Interviewer: The target is high-potential iron-sulfur protein from Oceanospirillum.

Target sequence: MLLACTAPTIPFISSPVLAAFPVLKERDSAARALHYKADVRDVRHPKYQSGQNCANCQLFNFIDNGCVLFSSNSVSPNGWCQAWVKKV

Starting antibody Fv: VH: EVQLQQPGPVLVKPGASVRMSCKASGYTFTSYNMNWVKQSHGKSLEWIGIINPGRGYTKYNQKFKGKATLTVDTSSSTAYMELNSLTSEDSAVYYCTRLIPDSGGDIGAIYWGQGTSVTVSS VL: DVVLTQTPLSLPVNIGDQASISCKSTKSVVESGSGNLIDWYLQKPGQSPQLLIYLDSNRASGVPDRFSGSGSGTDFTLKISRVEAEDLGVYYCFQLGAQFTFGSGTKLEIK

Here is the predicted structure of the unmutated complex.
Amino acid sequence: MLLACTAPTIPFISSPVLAAFPVLKERDSAARALHYKADVRDVRHPKYQSGQNCANCQLFNFIDNGCVLFSSNSVSPNGWCQAWVKKV
Amino acid sequence: EVQLQQPGPVLVKPGASVRMSCKASGYTFTSYNMNWVKQSHGKSLEWIGIINPGRGYTKYNQKFKGKATLTVDTSSSTAYMELNSLTSEDSAVYYCTRLIPDSGGDIGAIYWGQGTSVTVSS
Amino acid sequence: DVVLTQTPLSLPVNIGDQASISCKSTKSVVESGSGNLIDWYLQKPGQSPQLLIYLDSNRASGVPDRFSGSGSGTDFTLKISRVEAEDLGVYYCFQLGAQFTFGSGTKLEIK
């Protein structure tokens, strides 16, 4: 009598795969036009006010680090651009 | 050459819904946002909302939340807008457009569909 | 909520005149904590809107240098140094902000 060795099959739980978007580069044309910096410590723009960054911007999507104005990229959460708007 | 192709005029009854298309060609559909704009009587423009076809998220003008629904079909490079519970105030020309500069594209490169005229009449 | 108010609503001119169109928002960059960036569009009769000026003062490709944009805070201006017949139509300002907003429109027309 051959007993089949049944190892318990643990169901494979796959996590959702988020689409990877290239990180926005400061030298990209739209980033330059909007004065984007990946780090607020590098911002010199006169419209910048302390405490502003992408993570607290109304246009930021925290799920994929996206921004409405940079539809094919992710942005740095500690970055900034002159189109920054307070999250409400 | 970028083209945004919209259907011709439609006539609908009050209380009905209408779904209009915007067929995109000449660029990578999933790499750019699509915007929708209402123009009443050919005078005033109103931004309705934006959809990112590659990420699937939307943002609406507060005035149009609950009125307009934006979707895409990436396999056909087509954006859609549905308007529900139509009234005479919804009679307008509706444009799809690439309004906002995107990374990887020319800043200020902006494309408009020819518009779909919606008439709500009993 | 930002409202963009354009003045005048109608601007009759002669060919060769200078024209000036004002766009005023209800909130400034300082008050709203927002980047108030303004684009300008012209809609000629029977056409879709076309971009003239983007990000306050940059002319779009192919736009003549008689068009200029300026302003800051809540007050923005489009100027046409010498109006030509092809400039007739309705001008709209457009704000990139918390919501994207069009101005009320200014019709440029011949006297």
């Amino acid at each position: 009598m051959l007993l089949a060795c049944t190892a318990p099959t643990i169901p494979f739980i796959s996590s959702p795969v988020l689409a990877a978007f290239p990180v926005l580069k400061e030298r990209d044309s739209a980033a330059r036009a909007l004065h984007y910096k990946a780090d607020v410590r590098d911002v010199r723009h006169p419209k910048y006010q302390s405490g502003q960054n992408c993570a607290n911007c109304q246009l930021f999507n925290f799920i994929d680090n996206g921004c409405v104005l940079f539809s094919s990229n992710s942005v740095s959460p500690n970055g900034w651009c002159q189109a920054w708007v307070k999250k409400v | 050459e970028v083209q945004l192709q919209q259907p011709g005029p439609v006539l609908v009854k009050p209380g009905a819904s209408v779904r209009m298309s915007c067929k995109a060609s000449g660029y990578t559909f999933t790499s750019y946002n699509m915007n929708w704009v209402k123009q009443s009587h050919g005078k005033s423009l109103e931004w309705i909302g934006i959809i990112n076809p590659g990420r699937g998220y939307t943002k609406y003008n507060q005035k149009f939340k609950g009125k307009a629904t934006l979707t895409v079909d990436t396999s056909s490079s087509t954006a859609y807008m549905e308007l529900n519970s139509l009234t005479s105030e919804d009679s307008a020309v509706y444009y799809c457009t690439r309004l906002i500069p995107d990374s990887g594209g020319d800043i200020g490169a902006i494309y408009w569909g020819q518009g779909t005229s919606v008439t709500v009449s009993s | 909520d930002v409202v963009l108010t354009q003045t005048p609503l109608s601007l009759p001119v002669n060919i060769g005149d200078q024209a000036s169109i004002s766009c005023k928002s209800t909130k400034s960059v300082v008050e709203s904590g927002s980047g108030n960036l303004i684009d300008w569009y012209l809609q000629k009769p029977g056409q879709s809107p076309q971009l003239l000026i983007y990000l306050d003062s940059n002319r779009a490709s192919g736009v003549p240098d008689r068009f200029s944009g300026s302003g800051s805070g809540t007050d923005f201006t489009l100027k046409i140094s010498r109006v030509e017949a092809e400039d007739l139509g309705v001008y709209y300002c457009f704000q990139l902000g918390a919501q994207f907003t069009f101005g009320s429109g200014t019709k440029l027309e011949i006297k």

Designer: All structures and binding effects here are computed predictions, not laboratory measurements.

Interviewer: Numbering each chain sequentially, what happens with heavy-chain arginine 55 to glycine and serine 103 to glycine?

Designer: The pair is predicted to be strongly deleterious, leaving no reliable pose. Heavy-chain Arg55 offers a salt bridge to target Asp64 and hydrogen bonds to the target backbone, while Ser103 only grazes the surface. Losing the arginine is the likelier cause.

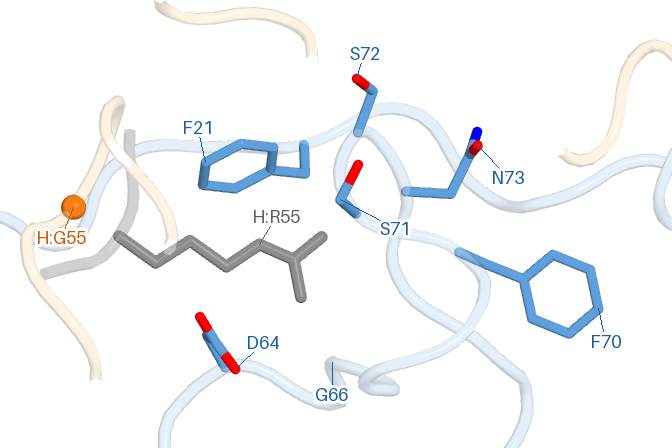
Heavy-chain arginine 55 to glycine, overlaid on the earlier pose, with the old side chain gray, the new orange, and target residues including Asp64 blue. Throughout, dashed lines are the polar contacts of just the one model drawn; only those that persist from model to model count as bonds in the text.

Interviewer: And heavy-chain asparagine 33 to tyrosine with isoleucine 107 to leucine?

Designer: That underperforms badly in silico, with no dependable pose. Heavy-chain Asn33 hydrogen-bonds to the backbone of target Val68, where a ring may not fit, though neither mutation is isolated.

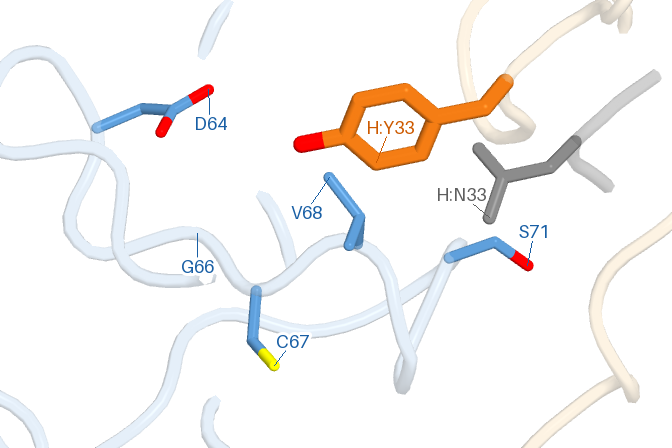
Heavy-chain asparagine 33 to tyrosine, near target Val68.

Interviewer: Light-chain glycine 35 to alanine?

Designer: It is predicted to bind more tightly and becomes the running best. The backbone hydrogen bond with target Trp84 survives, and the added methyl rests against target Ala83, plausibly filling a small gap.

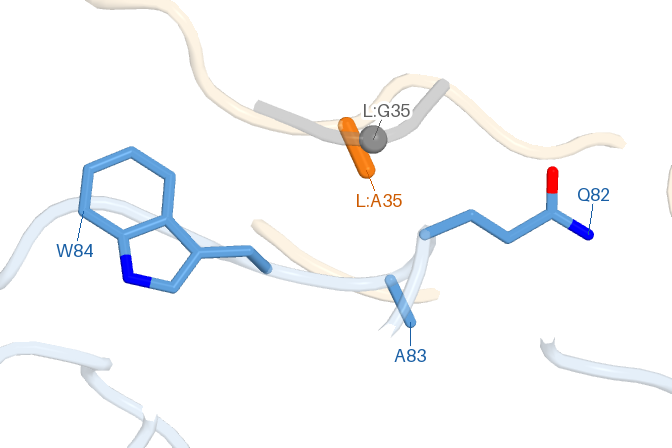
Light-chain glycine 35 to alanine, beside target Ala83 and Trp84.

Interviewer: What about light-chain glycine 33 to aspartate?

Designer: It underperforms in silico and is dropped. Aspartate gains a salt bridge with target Lys86, but hydrogen bonds to target Gln52 and the Lys86 backbone disappear, apparently a poor trade.

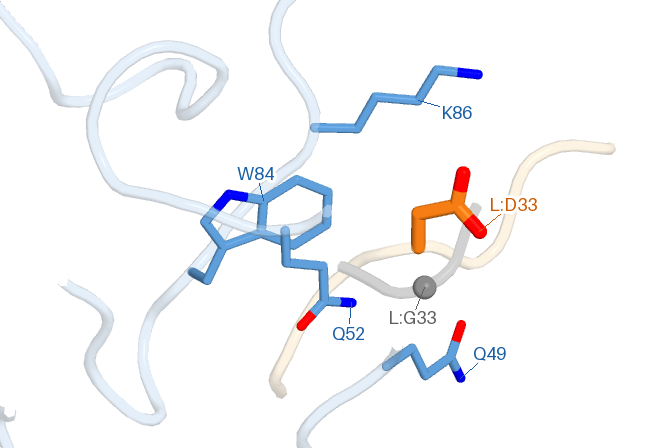
Light-chain glycine 33 to aspartate, near target Gln52 and Lys86.

Interviewer: This step combines heavy-chain serine 31 to glycine and aspartate 102 to glutamine with light-chain serine 32 to asparagine and glycine 33 to leucine. The result?

Designer: Much weaker predicted binding. Both heavy-chain positions still hydrogen-bond to target Ser71, but the light-chain loop loosens around target Gln52, Val85 and Lys86, which may explain the decline.

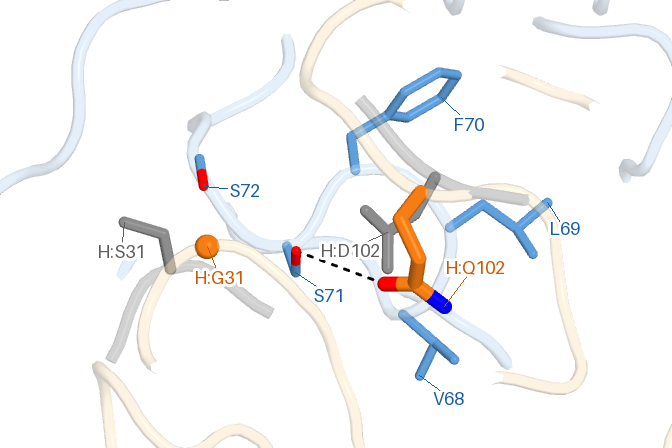
Heavy-chain aspartate 102 to glutamine and serine 31 to glycine, around target Ser71.

Interviewer: Heavy-chain asparagine 33 to phenylalanine, alone?

Designer: It is predicted to destabilize the complex severely. No convincing pose remains. Phenylalanine cannot reproduce the side-chain hydrogen bond to target Val68 and is probably too bulky.

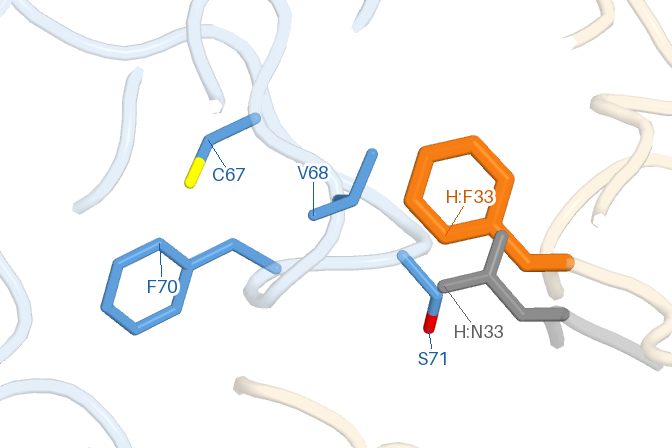
Heavy-chain asparagine 33 to phenylalanine, near target Val68 and Ser71.

Interviewer: How about heavy-chain asparagine 33 to leucine, asparagine 52 to threonine and serine 103 to glutamine, plus light-chain alanine 35 to phenylalanine?

Designer: Together they underperform greatly in silico. Heavy-chain positions 33 and 52 exchange hydrogen bonds for packing, while heavy-chain Gln103 and light-chain Phe35 lack the backbone bonds to target Leu69 and Trp84, respectively. The new packing seemingly cannot compensate.

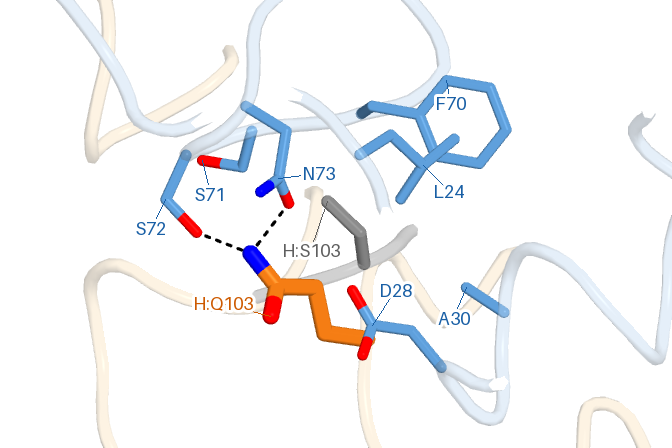
Heavy-chain serine 103 to glutamine, near target Ser72 and Asn73.

Interviewer: Heavy-chain tyrosine 32 to phenylalanine and tyrosine 57 to tryptophan, with light-chain leucine 55 to arginine and aspartate 56 to methionine?

Designer: That set is predicted to be highly deleterious. Heavy-chain Trp57 settles against target Asn61 and Val68, but the light chain gives up hydrophobic packing with target Ala33 and Leu34 and a salt bridge to target Lys47. Those losses may dominate.

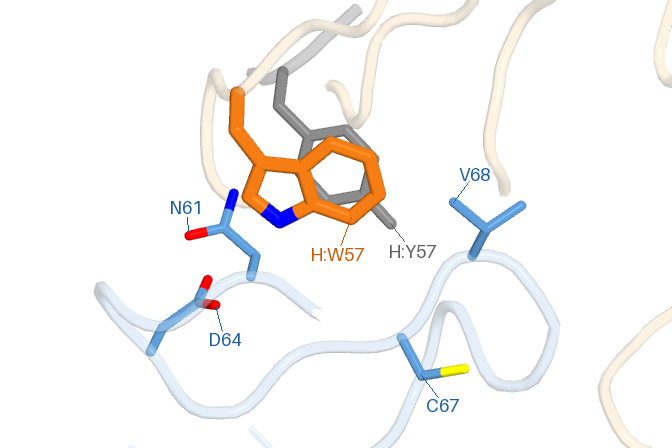
Heavy-chain tyrosine 57 to tryptophan, beside target Asn61 and Val68.

Interviewer: Heavy-chain arginine 55 to glutamine with light-chain glycine 33 to tryptophan?

Designer: Predicted binding is far weaker, and the pose is uncertain. Glutamine lacks the charge to pair with target Asp64, although the bulky tryptophan could also contribute.

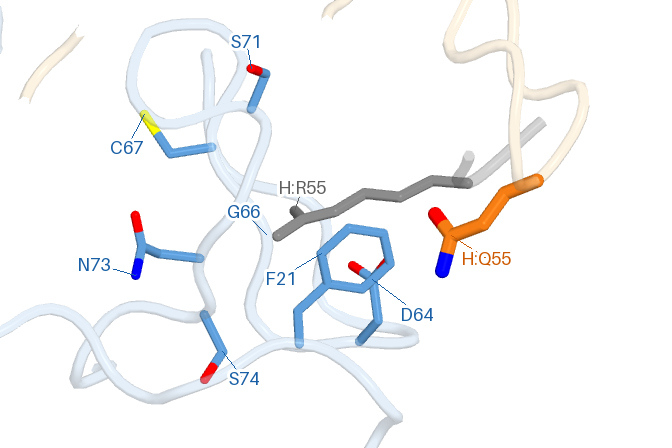
Heavy-chain arginine 55 to glutamine, overlaid on the earlier pose near target Asp64.

Interviewer: What does heavy-chain proline 101 to isoleucine do?

Designer: It is predicted to be neutral, so the running best stands. Proline only brushes target Leu69, and isoleucine adds just a glancing contact with target Leu34.

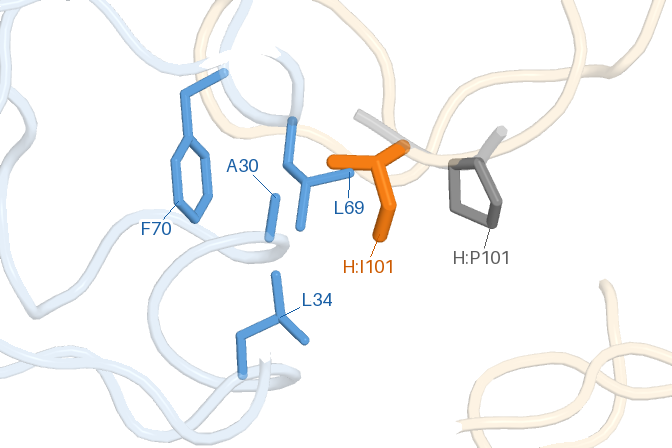
Heavy-chain proline 101 to isoleucine, near target Leu34 and Leu69.

Interviewer: And heavy-chain arginine 55 to glutamate?

Designer: This single mutation is predicted to destabilize the complex greatly, with no credible pose. Glutamate probably repels target Asp64, and its side chain cannot donate arginine's hydrogen bonds to the backbone of target Ser71 and Asn73.

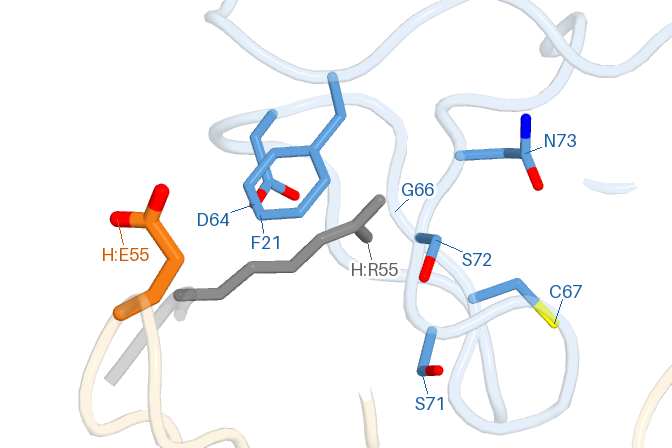
Heavy-chain arginine 55 to glutamate, overlaid on the earlier pose near target Asp64 and Asn73.

Interviewer: Heavy-chain asparagine 33 to phenylalanine and glycine 54 to aspartate, with light-chain leucine 37 to arginine and leucine 55 to proline?

Designer: They underperform severely in silico and yield no settled pose. The phenylalanine does that alone, and removing leucines that cover target Ala83, Ala33 and Leu34 may add to it.

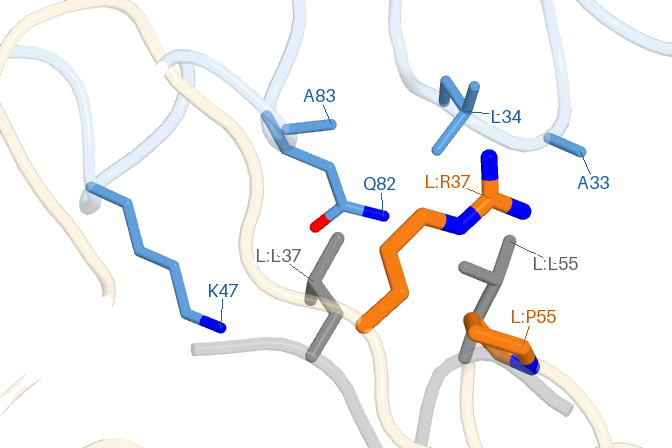
Light-chain leucine 37 to arginine and leucine 55 to proline, overlaid on the earlier pose near target Ala83 and Leu34.

Interviewer: Heavy-chain asparagine 33 to threonine with serine 103 to aspartate?

Designer: The pair is predicted to be beneficial and joins the running best. Compact heavy-chain Thr33 trades a hydrogen bond for packing against target Leu69 and Ser71. Heavy-chain position 103 leaves target Leu69, Phe70 and Asn73 for a target helix, making a salt bridge with Arg32 and a backbone bond with Ser29. Either mutation could drive the gain.

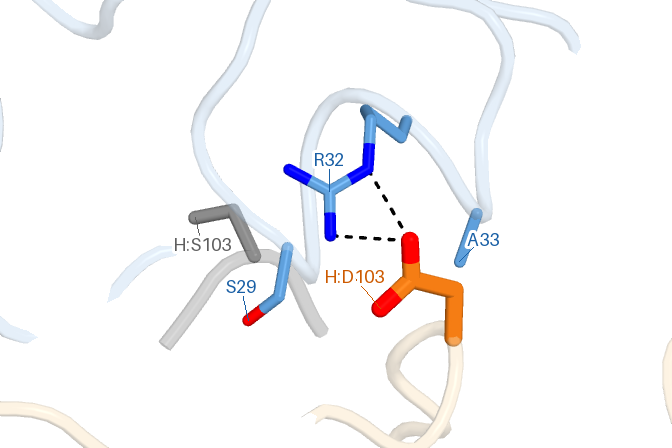
Heavy-chain serine 103 to aspartate, near target Ser29 and Arg32, with the old binder overlaid on the new pose.

Interviewer: What about heavy-chain isoleucine 100 to asparagine?

Designer: It is predicted to bind much more weakly. Isoleucine lies against target Leu69, whereas polar asparagine finds no lasting partner, suggesting that this design relies on the hydrophobic contact.

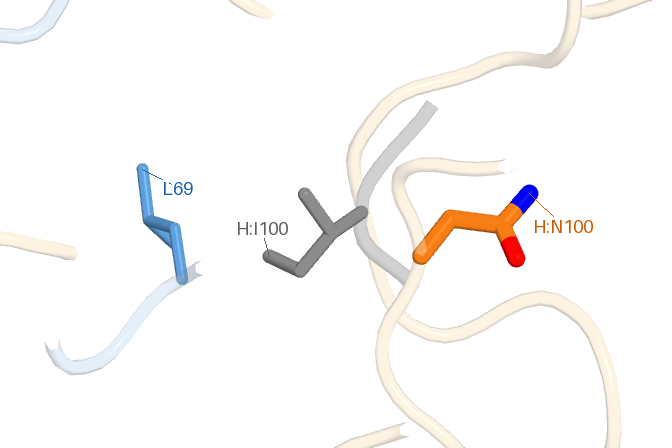
Heavy-chain isoleucine 100 to asparagine, beside target Leu69.

Interviewer: Heavy-chain aspartate 103 to serine, with light-chain serine 32 to aspartate?

Designer: The prediction is strongly deleterious. Light-chain position 32 still touches target Lys86, but heavy-chain Ser103 loses the links to target Arg32 and Ser29. That points to the value of heavy-chain Asp103 without isolating it.

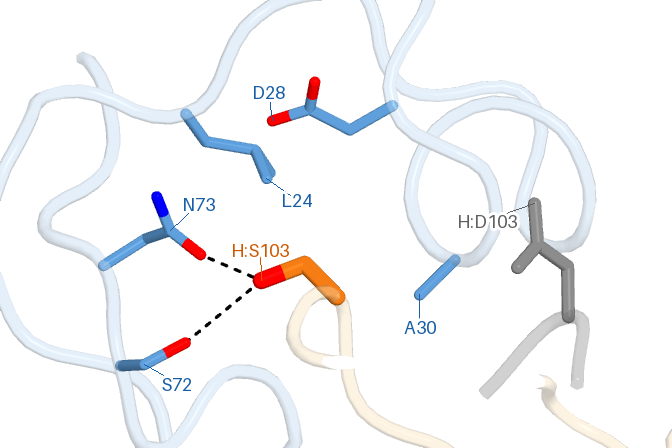
Heavy-chain aspartate 103 to serine, near target Ser72 and Asn73, with the old binder overlaid on the new pose.

Interviewer: How does light-chain glycine 33 to aspartate fare on this running best?

Designer: It underperforms by a wide margin in silico. Aspartate bonds to the backbone of target Lys86, but the hydrogen bond to target Gln52 goes, and light-chain Ser34 loses its hold on target Val85 and Lys86.

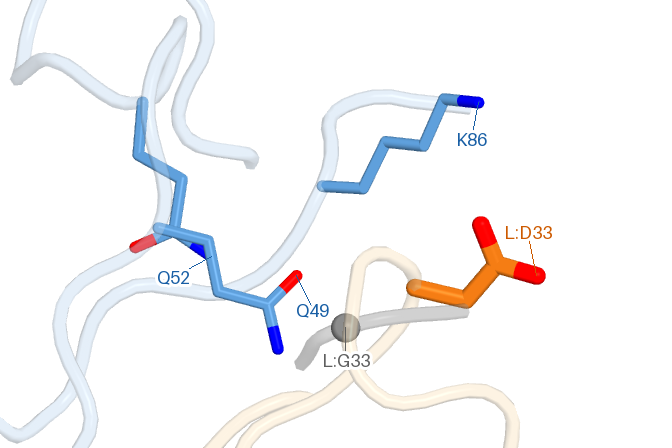
Light-chain glycine 33 to aspartate, with target Gln49, Gln52 and Lys86.

Interviewer: Heavy-chain asparagine 52 to glycine, isoleucine 100 to asparagine and proline 101 to isoleucine, plus light-chain valine 30 to leucine?

Designer: This combination outperforms the running best in silico and replaces it. Heavy-chain Ile101 now nestles against target Ala30 and Leu34, perhaps offsetting the lost contact between heavy-chain position 100 and target Leu69. Heavy-chain Gly52 gives up a hydrogen bond to target Val68, and light-chain Leu30 makes no persistent contact. The contacts only partly explain the gain, but mutations predicted to be deleterious or neutral alone can evidently belong to a beneficial set.

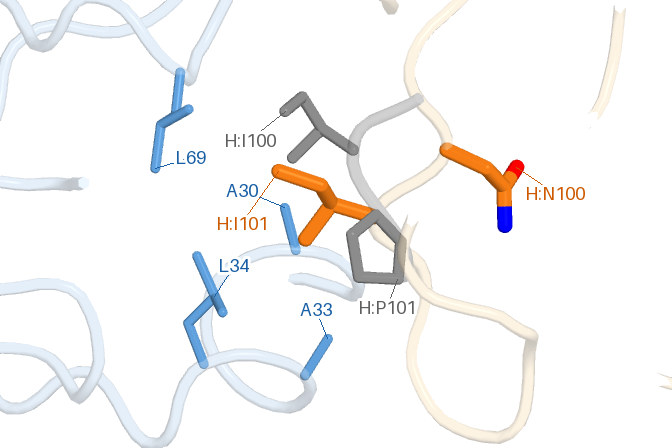
Heavy-chain proline 101 to isoleucine and isoleucine 100 to asparagine, near target Ala30, Leu34 and Leu69.

Interviewer: Heavy-chain isoleucine 110 to valine with light-chain glycine 33 to aspartate?

Designer: The step is predicted to be neutral and is not kept. Heavy-chain position 110 stays out of steady contact. Hydrogen bonds to target Gln52, Trp84 and Lys86 vanish, possibly balanced by a salt bridge from light-chain Asp56 to target Lys47.

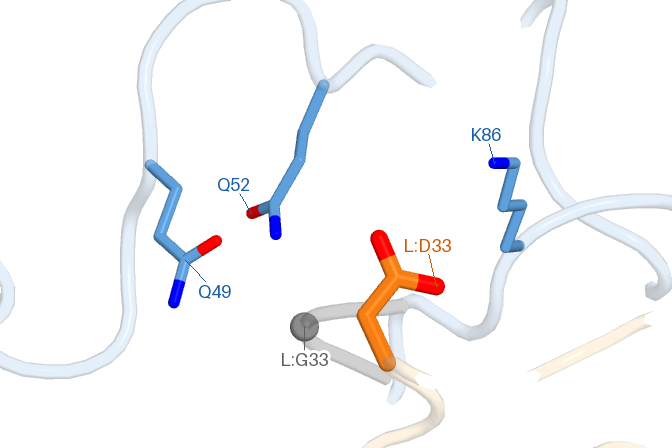
Light-chain glycine 33 to aspartate, beside target Gln52 and Lys86.

Interviewer: Which design is best overall?

Designer: The one carrying heavy-chain Thr33, Gly52, Asn100, Ile101 and Asp103 with light-chain Leu30 and Ala35. It far outperforms the start in silico, with a confidently predicted interface.

Final sequence: VH: EVQLQQPGPVLVKPGASVRMSCKASGYTFTSYTMNWVKQSHGKSLEWIGIIGPGRGYTKYNQKFKGKATLTVDTSSSTAYMELNSLTSEDSAVYYCTRLNIDDGGDIGAIYWGQGTSVTVSS VL: DVVLTQTPLSLPVNIGDQASISCKSTKSVLESGSANLIDWYLQKPGQSPQLLIYLDSNRASGVPDRFSGSGSGTDFTLKISRVEAEDLGVYYCFQLGAQFTFGSGTKLEIK

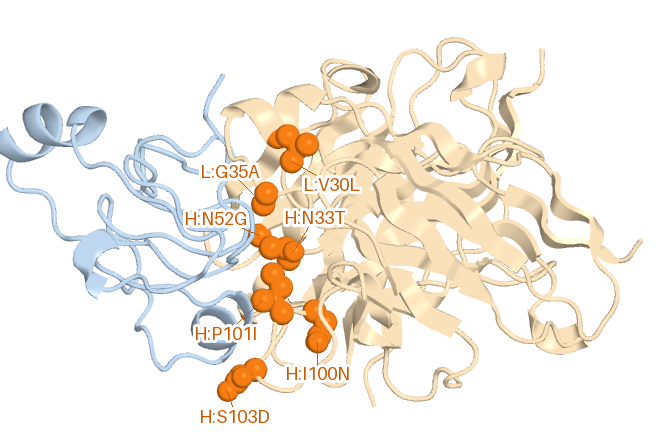
The final complex, with the target pale blue, the binder pale orange and side chains that differ from the start as orange spheres.

Interviewer: So what does this target want from a binder?

Designer: The predictions favor two complementary charges: heavy-chain Arg55 against target Asp64 and nearby backbone, and heavy-chain Asp103 against target Arg32. They favor a compact residue such as threonine at heavy-chain position 33, and hydrophobic heavy-chain Ile101 and Ile107 on the target helix. Heavy-chain Ile50, Tyr57 and Lys59 join light-chain Phe100 around target Val68. Small residues at light-chain positions 32 to 35, notably Ala35, suit the target stretch from Ala83 to Lys86.

They disfavor replacing heavy-chain Arg55 or placing an aromatic ring at heavy-chain position 33. Larger residues in place of light-chain Gly33 are neutral at best, and even a new salt bridge there does not appear to repay the lost backbone hydrogen bonds.